Substitutions in an antibody Fv designed against a putative pterin-4-alpha-carbinolamine dehydratase

The target was a putative bacterial pterin-4-alpha-carbinolamine dehydratase. The site addressed by the antibody was mostly helical, with alanines and leucines lying among charged side chains.

Target sequence: MAYDRTLLSPDALQTFLTQHPAWKHEGGMIRRTYEAPSFLEGIAFVERVAKAAEAADHHPDIDIRWRKVTLALVTHDAGGLTPRDTALAAEADRLFSEGAAVR

Starting Fv: VH: EVQLVESGGGLVQPGGSLRLSCAASGFTLRSYAIHWVRQAPGKGLEWVASIVPKYDYISYADSVKGRFTISADTSKNTAYLQMNSLRAEDTAVYYCARSKKSEDGTYTTPDYWGQGTLVTVSS VL: DIQMTQSPSSLSASVGDRVTITCRASQSIDGEFAWYQQKPGKAPKLLIYSTDNLQSGVPSRFSGSRSGTDFTLTISSLQPEDFATYYCQQGYFASPRLTFGQGTKVEIK

Modelled complex:
């Protein structure tokens, strides 16, 4: 199953956005901004996302503005969104929830 | 020859602790994901915890979070499962297994398993 | 997390029968899918990886397929050594987490 360049169907993308309503489809990417309780907790979240990205060999754009962390995903060599993008987005949401639950 | 050998199982009282070891040979542990999977007597397979040592990327099943700690010592080619606050429902054979990185960049298909080590949690 | 429901939970069959085991994911799969065979007292053995790829050393009578969230293991002509318990397993992209189905016991009729 080497479909790493297979674009998401519109139905698959809509299903993801319905299940993950904090993610937005903008400018050919999916994007979410997380607000962490502190700057250091935002950095810890970014570190967890970075480990997932390295393991998956698929990496988001990461923007950090104090306590706000924005992740943006697209599969550049496929020319659009693929299951790699939505899967990593879902993992990022799970990792953020783990940080909140520890509190 | 690829081998995984679990050890450290035994009888323990509820609330006790055990440390399981998974000694790997025939491959470099750092380059793989290592999983602990348990099987209660007469029951199915239950995932417990995983580590990708190269990135120190770890996940736990909800049933063991806060009680179990997975780790790896790549210099000894060995993974560990530290089990604290053990409960009767933790009684199982504990297998360790490895996954190689797939062509899609994932580590989620165990291809080699150890023979397991029995953990019994009983009063 | 995704839940995997196998059906049937057990079946009886004769040597030579075609056997089909189904595993249904609770939602869209975002990772690798595999099938395992386990005999009593033994560790699980990988049969099928990536939905339909036969692991080295596994007989060609085993095959896997997918339709949506339904995954199927087929044994085209059951042999005496195939009486065992079978598990489906789903992995997750970007996460080393695993989910197993509850198992299907295949017994001699």
């Amino acid at each position: 199953m080497a479909y790493d360049r297979t674009l998401l169907s519109p139905d698959a993308l809509q299903t993801f956005l319905t299940q993950h309503p904090a993610w937005k489809h903008e400018g050919g990417m999916i994007r979410r901004t997380y607000e962490a309780p502190s700057f250091l907790e935002g950095i810890a979240f970014v570190e967890r996302v970075a480990k997932a990205a390295e393991a998956a060999d698929h990496h988001p754009d990461i923007d950090i503005r104090w306590r706000k962390v924005t992740l943006a995903l697209v599969t550049h060599d496929a020319g659009g969104l693929t299951p790699r993008d939505t899967a990593l987005a879902a993992e990022a949401d799970r990792l953020f929830s783990e940080g909140a639950a520890v509190r | 020859e690829v081998q995984l050998v679990e050890s450290g199982g035994g009888l323990v009282q509820p609330g006790g602790s055990l440390r399981l070891s998974c000694a790997a040979s025939g491959f470099t542990l750092r380059s793989y994901a290592i999983h602990w999977v348990r099987q209660a007597p007469g029951k199915g397979l239950e995932w417990v915890a995983s580590i990708v040592p190269k990135y120190d990327y770890i996940s736990y099943a909800d049933s063991v979070k806060g009680r179990f700690t997975i780790s790896a010592d790549t210099s000894k080619n060995t993974a560990y499962l530290q089990m604290n606050s053990l409960r009767a429902e933790d009684t199982a054979v504990y297998y360790c297994a490895r996954s190689k990185k797939s062509e899609d960049g994932t580590y989620t298909t165990p291809d080699y398993w150890g023979q397991g080590t029995l953990v019994t949690v009983s009063s | 997390d995704i839940q995997m429901t196998q059906s049937p939970s057990s079946l009886s069959a004769s040597v030579g029968d075609r056997v089909t085991i189904t595993c249904r994911a609770s939602q869209s799969i975002d990772g690798e899918f595999a099938w395992y065979q386990q005999k009593p007292g033994k560790a699980p053995k990988l049969l099928i990886y990536s939905t339909d790829n036969l692991q080295s050393g596994v007989p060609s009578r085993f095959s896997g397929s997918r339709s949506g969230t339904d995954f199927t293991l087929t044994i085209s002509s059951l042999q005496p050594e195939d009486f065992a318990t079978y598990y489906c397993q789903q992995g997750y992209f970007a996460s080393p987490r695993l989910t197993f189905g509850q198992g299907t016991k295949v017994e001699i009729k």

All structures and effects were computational predictions, and none was confirmed by experiment. Numbering runs sequentially along each chain, without an antibody scheme. Binder residues are labelled heavy or light, and all others belong to the target. Each mutant was made from, and compared with, the best design at that point, called the parent sequence. Substitutions were carried forward only where stated.

Heavy Y55N, in CDR-H2, gave a large loss in predicted binding relative to the parent sequence. The tyrosine had rested against target E54 and A55, whereas with asparagine the Fv could not be placed reliably. The short amide probably could not cover the helix surface as the ring had.

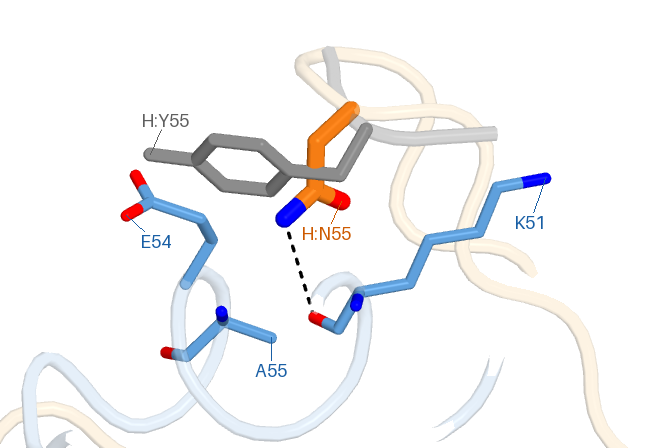
Heavy Y55N is shown near target K51, E54 and A55, with the old side chain gray, the new one orange and target residues blue. Here and below, any dashes link polar atoms that lie close in one sampled model; the description keeps to bonds found in a majority of the models.

Light R97L, in CDR-L3, was judged strongly unfavorable for modelled binding. The arginine had formed a salt bridge with target E91 and lain against R94 despite their like charges. No dependable binding mode emerged with leucine, suggesting that a hydrophobic side chain could not replace the arginine's charge and reach.

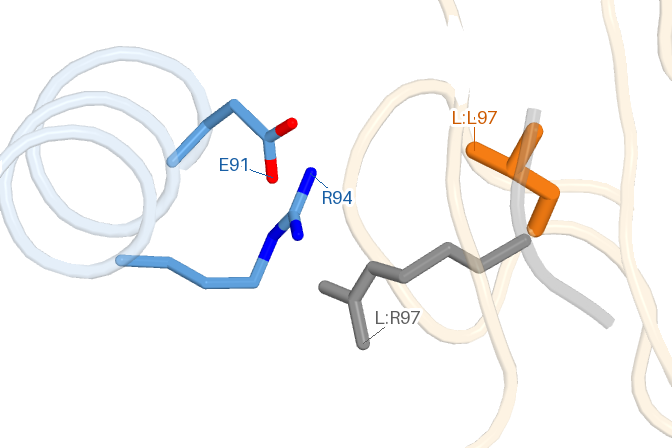
Light R97L is shown with target E91 and R94.

The mutant combining heavy D104E and light Q27L was predicted to bind about as strongly as the parent sequence. In CDR-H3, the aspartate had only grazed target M1, A2 and R84, while the glutamate made a backbone hydrogen bond to R84. Light position 27, in CDR-L1, stayed in marginal contact with target Q19, and light F93 gained packing against H58. The added contacts brought no evident benefit.

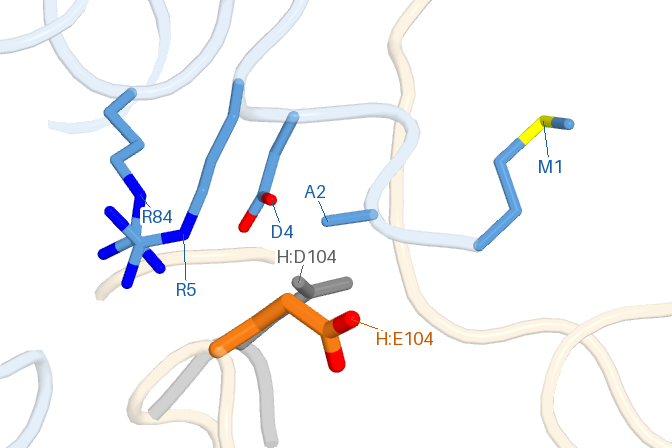
Heavy D104E is shown with target M1, A2, D4, R5 and R84.

Heavy Y55D was expected to make the Fv a much looser binder. The ring that had covered target E54 and A55 was gone, and the complex was no longer modelled with confidence. A carboxylate near E54 may have been unwelcome, but neutral asparagine had also fared badly, pointing to loss of the ring as the shared cause.

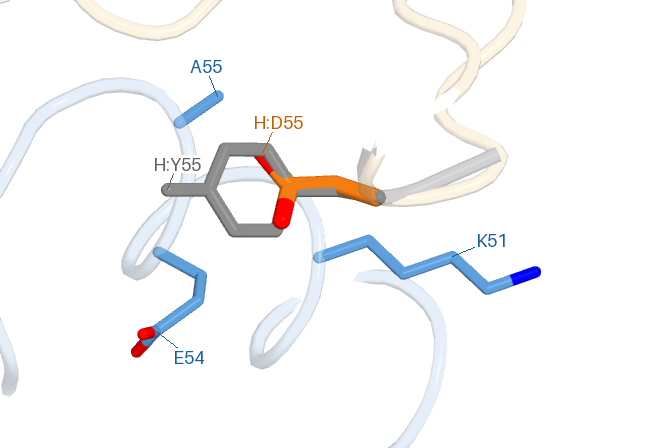
Heavy Y55D is shown with target K51, E54 and A55.

The sequence containing heavy Y57F and heavy D104S bound with essentially unchanged predicted tightness. In CDR-H2, phenylalanine preserved the packing on target K51, A52 and A55 but gave up the tyrosine's hydrogen bond to E91. The serine replaced the aspartate's glancing contacts with a backbone hydrogen bond to R84. The tyrosine hydroxyl seemed dispensable, although opposing effects of the two substitutions could have cancelled.

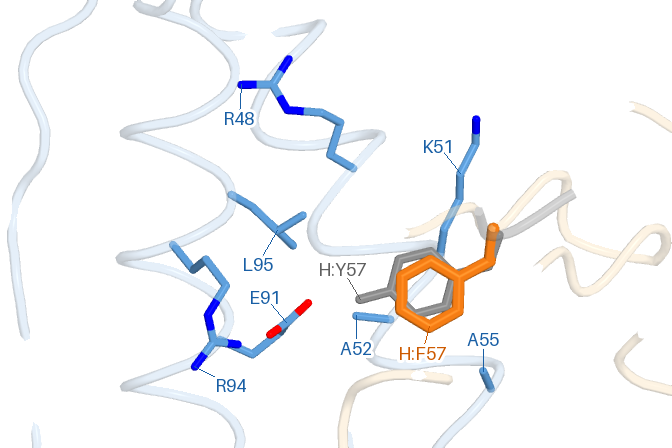
Heavy Y57F is shown with target residues including K51, A52, A55 and E91.

With heavy Y55S, the complex was predicted to form far less readily. Packing against target E54 and A55 gave way to an uncertain placement of the Fv. Serine offered a hydroxyl without a ring, which again implicated the tyrosine's broad aromatic surface.

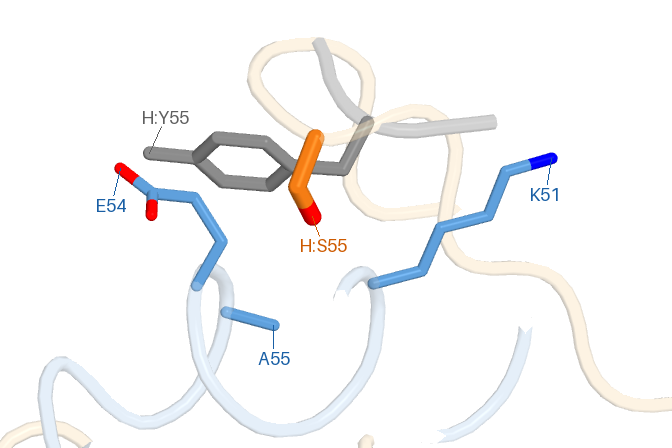
Heavy Y55S is shown with target K51, E54 and A55.

For light T51W together with light F93W, the computed result was parity with the parent sequence. The CDR-L2 threonine had brushed target M1, and its replacement found no lasting contact. At light position 93, in CDR-L3, tryptophan lay against A56, R84 and A87 just as phenylalanine had, so this patch apparently had room for a larger ring.

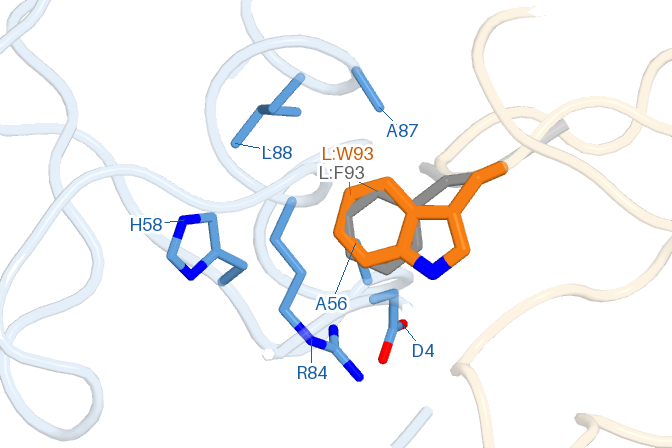
Light F93W is shown with target residues including A56, R84 and A87.

Light F93M was judged neutral for predicted binding. Methionine kept the contacts with target R84 and A87 and exchanged A56 for P83, while light A94 gained packing on A87. A sizeable nonpolar side chain seemed sufficient here, even without aromatic character.

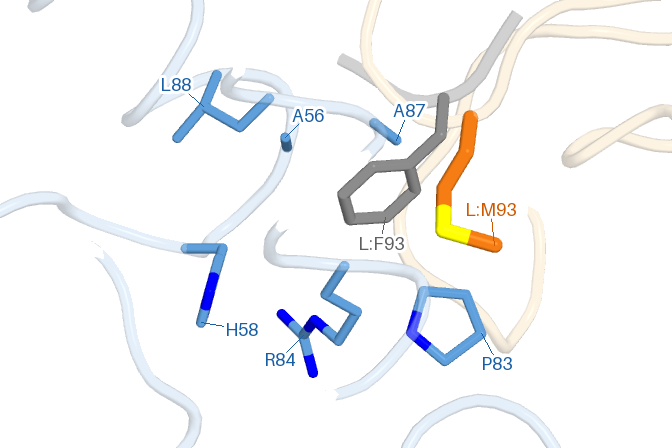
Light F93M is shown with target residues including A56, P83, R84 and A87.

The light R97D mutant was predicted to bind far less strongly. The arginine's contacts with target E91 and R94 were removed, and no trustworthy arrangement of the complex remained. Aspartate might have seemed a partner for R94, but it was much shorter and could not supply a positive charge to E91.

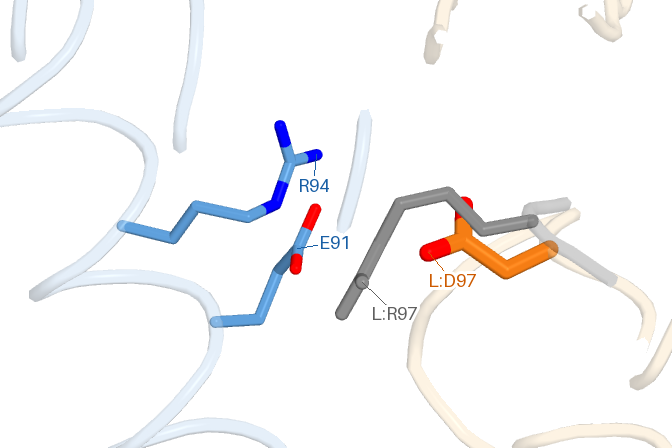
Light R97D is shown with target E91 and R94.

Heavy Y55E made the Fv a much looser binder in the prediction. Its position on the target became uncertain, and glutamate's extra length over aspartate apparently did not restore the packing on E54 and A55. Polar replacements lacking the ring had thus all been costly, whether neutral or acidic.

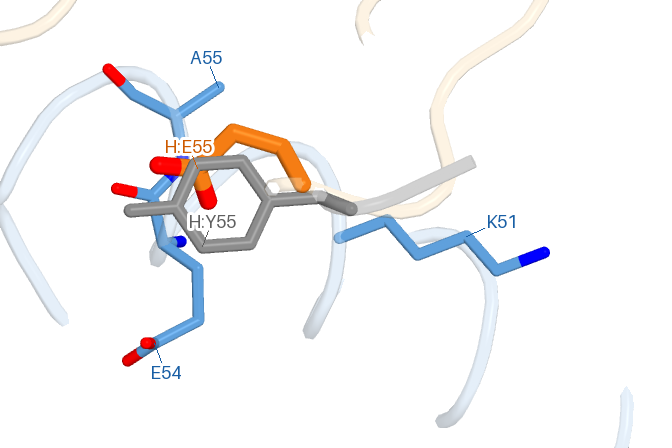
Heavy Y55E is laid onto the parent sequence's pose, beside target K51, E54 and A55.

The sequence containing light R97E was computed to bind more loosely, though the loss was smaller than with leucine or aspartate. Again no reliable complex replaced the one in which arginine had met target E91 and R94. Loss of a long, positive side chain could account for all three results, but the contacts did not explain why glutamate cost less.

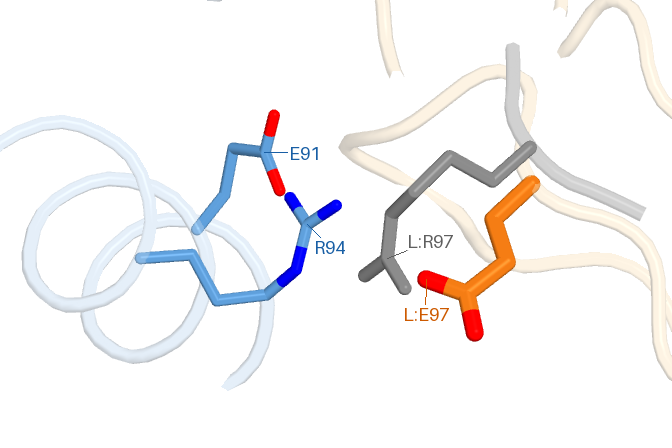
Light R97E is shown with target E91 and R94.

With light F93D, the modelled complex formed far less readily. The phenylalanine had covered target A56, R84 and A87, whereas the mutant had no well-defined placement. Since tryptophan and methionine had been tolerated, this patch probably needed nonpolar bulk more than a countercharge for R84.

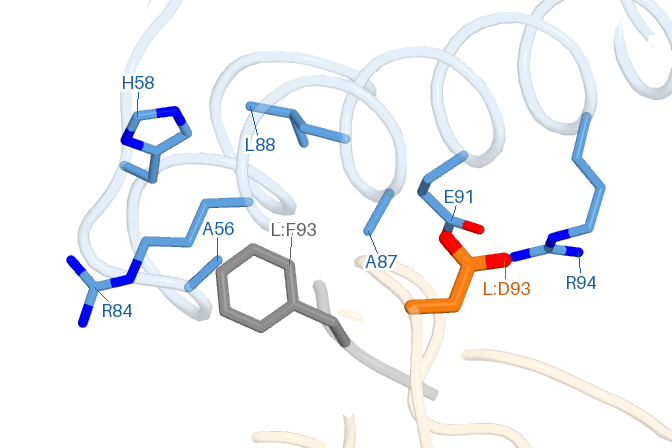
Light F93D is laid onto the parent sequence's pose, with target residues including A56, R84 and A87.

Light D30T, in CDR-L1, gave a gain in predicted binding and was carried into the parent sequence. Both aspartate and threonine packed against target A87, so the contacts alone did not explain the gain. An uncharged side chain bearing a methyl group may have suited the alanine better than a carboxylate, which is costly to shield from water.

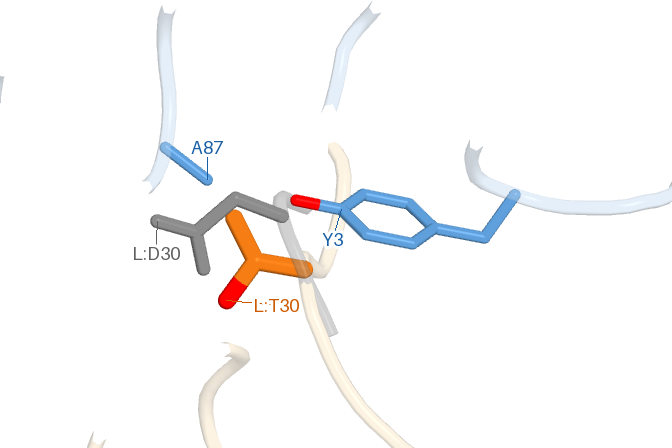
Light D30T is shown with target Y3 and A87.

Heavy K101L, in CDR-H3, was judged unfavorable for modelled binding. The lysine had donated a hydrogen bond to the backbone of target A55, while leucine held no persistent contact. Light S95 gained packing on E91, but this apparently did not make up for the missing bond.

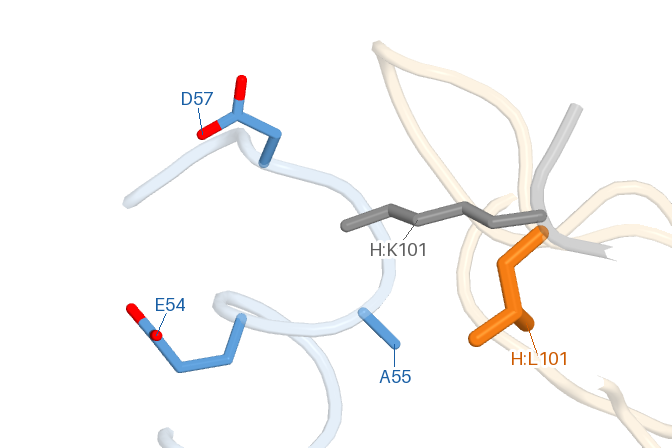
Heavy K101L is shown with target E54, A55 and D57.

The light T30I mutant was expected to bind about as strongly as the parent sequence. Threonine had packed on target A87, whereas isoleucine only skimmed Y3 and A87. This suggested that the earlier gain owed more to removing aspartate than to adding a hydroxyl. Threonine was retained.

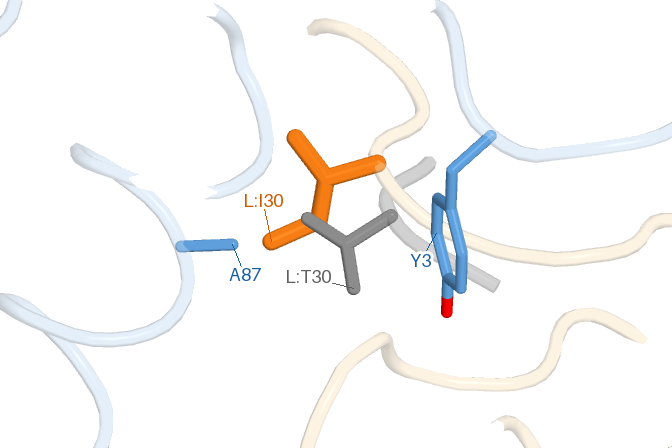
Light T30I is shown with target Y3 and A87.

Heavy D104S, this time alone, was predicted to make the Fv a tighter binder and joined light D30T in the parent sequence. In this background the aspartate already made a backbone hydrogen bond to target R84, and serine kept it, while light A94 gained packing on L88. Removing a negative charge near target D4 may also have helped. The earlier neutral result could have reflected either a cost of heavy Y57F or the different background.

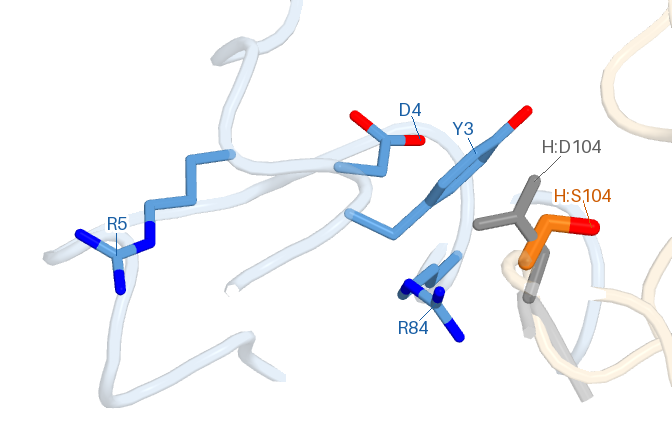
Heavy D104S is shown with target Y3, D4, R5 and R84.

The sequence containing heavy V52I and light T30Y was computed to bind more tightly and became the parent sequence. In CDR-H2, valine had made no regular contact, and isoleucine just reached target A55. The tyrosine extended the packing at light position 30 from A87 alone to P83, R84 and A87. A flat ring suits the surfaces of proline and arginine, making it a plausible contributor, but neither substitution was tested alone.

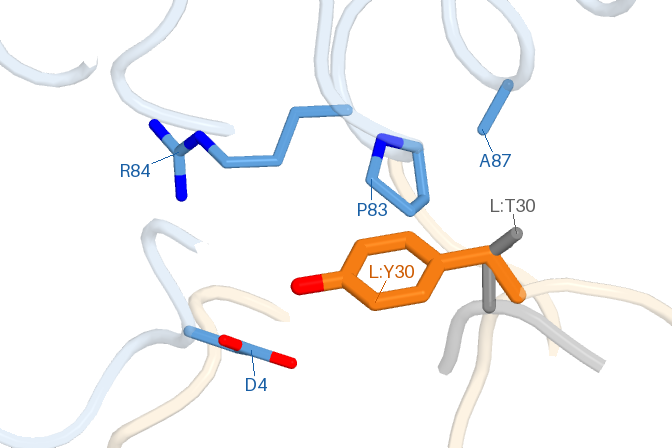
Light T30Y is shown with target D4, P83, R84 and A87.

With light Y92Q, in CDR-L3, the complex was predicted to form about as readily, and the substitution was not kept. Neither side chain engaged the target consistently. Light F93 gained packing on H58 and light A94 on L88, while target E91 lost its hydrogen bond from light S95 and its salt bridge with light R97. These changes may have balanced, and they suggested that the arginine's value went beyond that salt bridge.

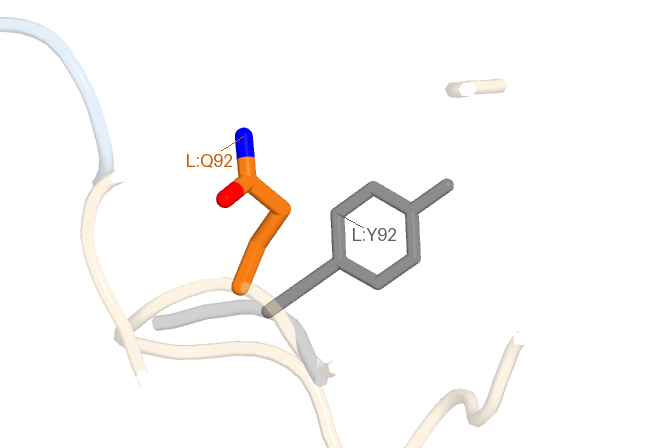
Light Y92Q is shown, with no target residue near enough to be drawn.

The best design carried heavy V52I, heavy D104S and light D30Y, the last reached by way of threonine. Its predicted binding was far better than that of the starting Fv, and its interface was modelled with confidence.

Final Fv: VH: EVQLVESGGGLVQPGGSLRLSCAASGFTLRSYAIHWVRQAPGKGLEWVASIIPKYDYISYADSVKGRFTISADTSKNTAYLQMNSLRAEDTAVYYCARSKKSESGTYTTPDYWGQGTLVTVSS VL: DIQMTQSPSSLSASVGDRVTITCRASQSIYGEFAWYQQKPGKAPKLLIYSTDNLQSGVPSRFSGSRSGTDFTLTISSLQPEDFATYYCQQGYFASPRLTFGQGTKVEIK

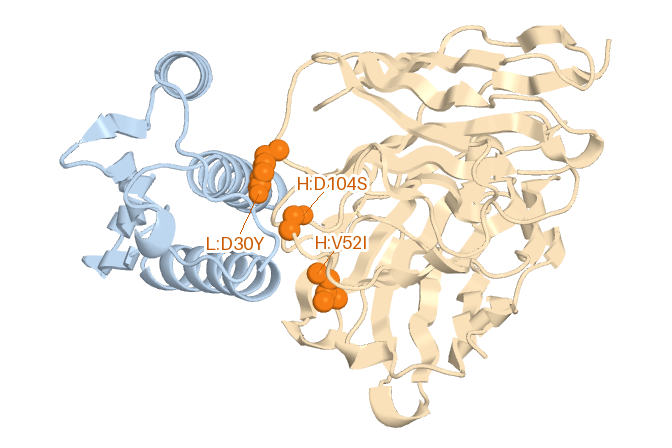
The whole final complex is shown with the target pale blue, the binder pale orange and side chains that differ from the start as orange spheres.

Overall, the predictions favored a binder that covered the target's helical alanines with large side chains. This meant tyrosine at heavy 55 against E54 and A55, an aromatic ring at heavy 57 over K51, A52 and A55, and a bulky nonpolar residue at light 93 against R84 and A87. Light 30 was best uncharged, with tyrosine spanning P83, R84 and A87 preferred when paired with heavy I52. Among polar residues, the predictions favored keeping light R97 beside target E91 and R94, keeping heavy K101 for the backbone of A55, and placing serine at heavy 104. Salt bridges from heavy D56 to target K51 and from heavy K65 to E98 were present in the final model but went untested. The changes to avoid were small polar or acidic residues at heavy 55, aspartate at light 30 or light 93, leucine or an acid at light 97, and leucine at heavy 101.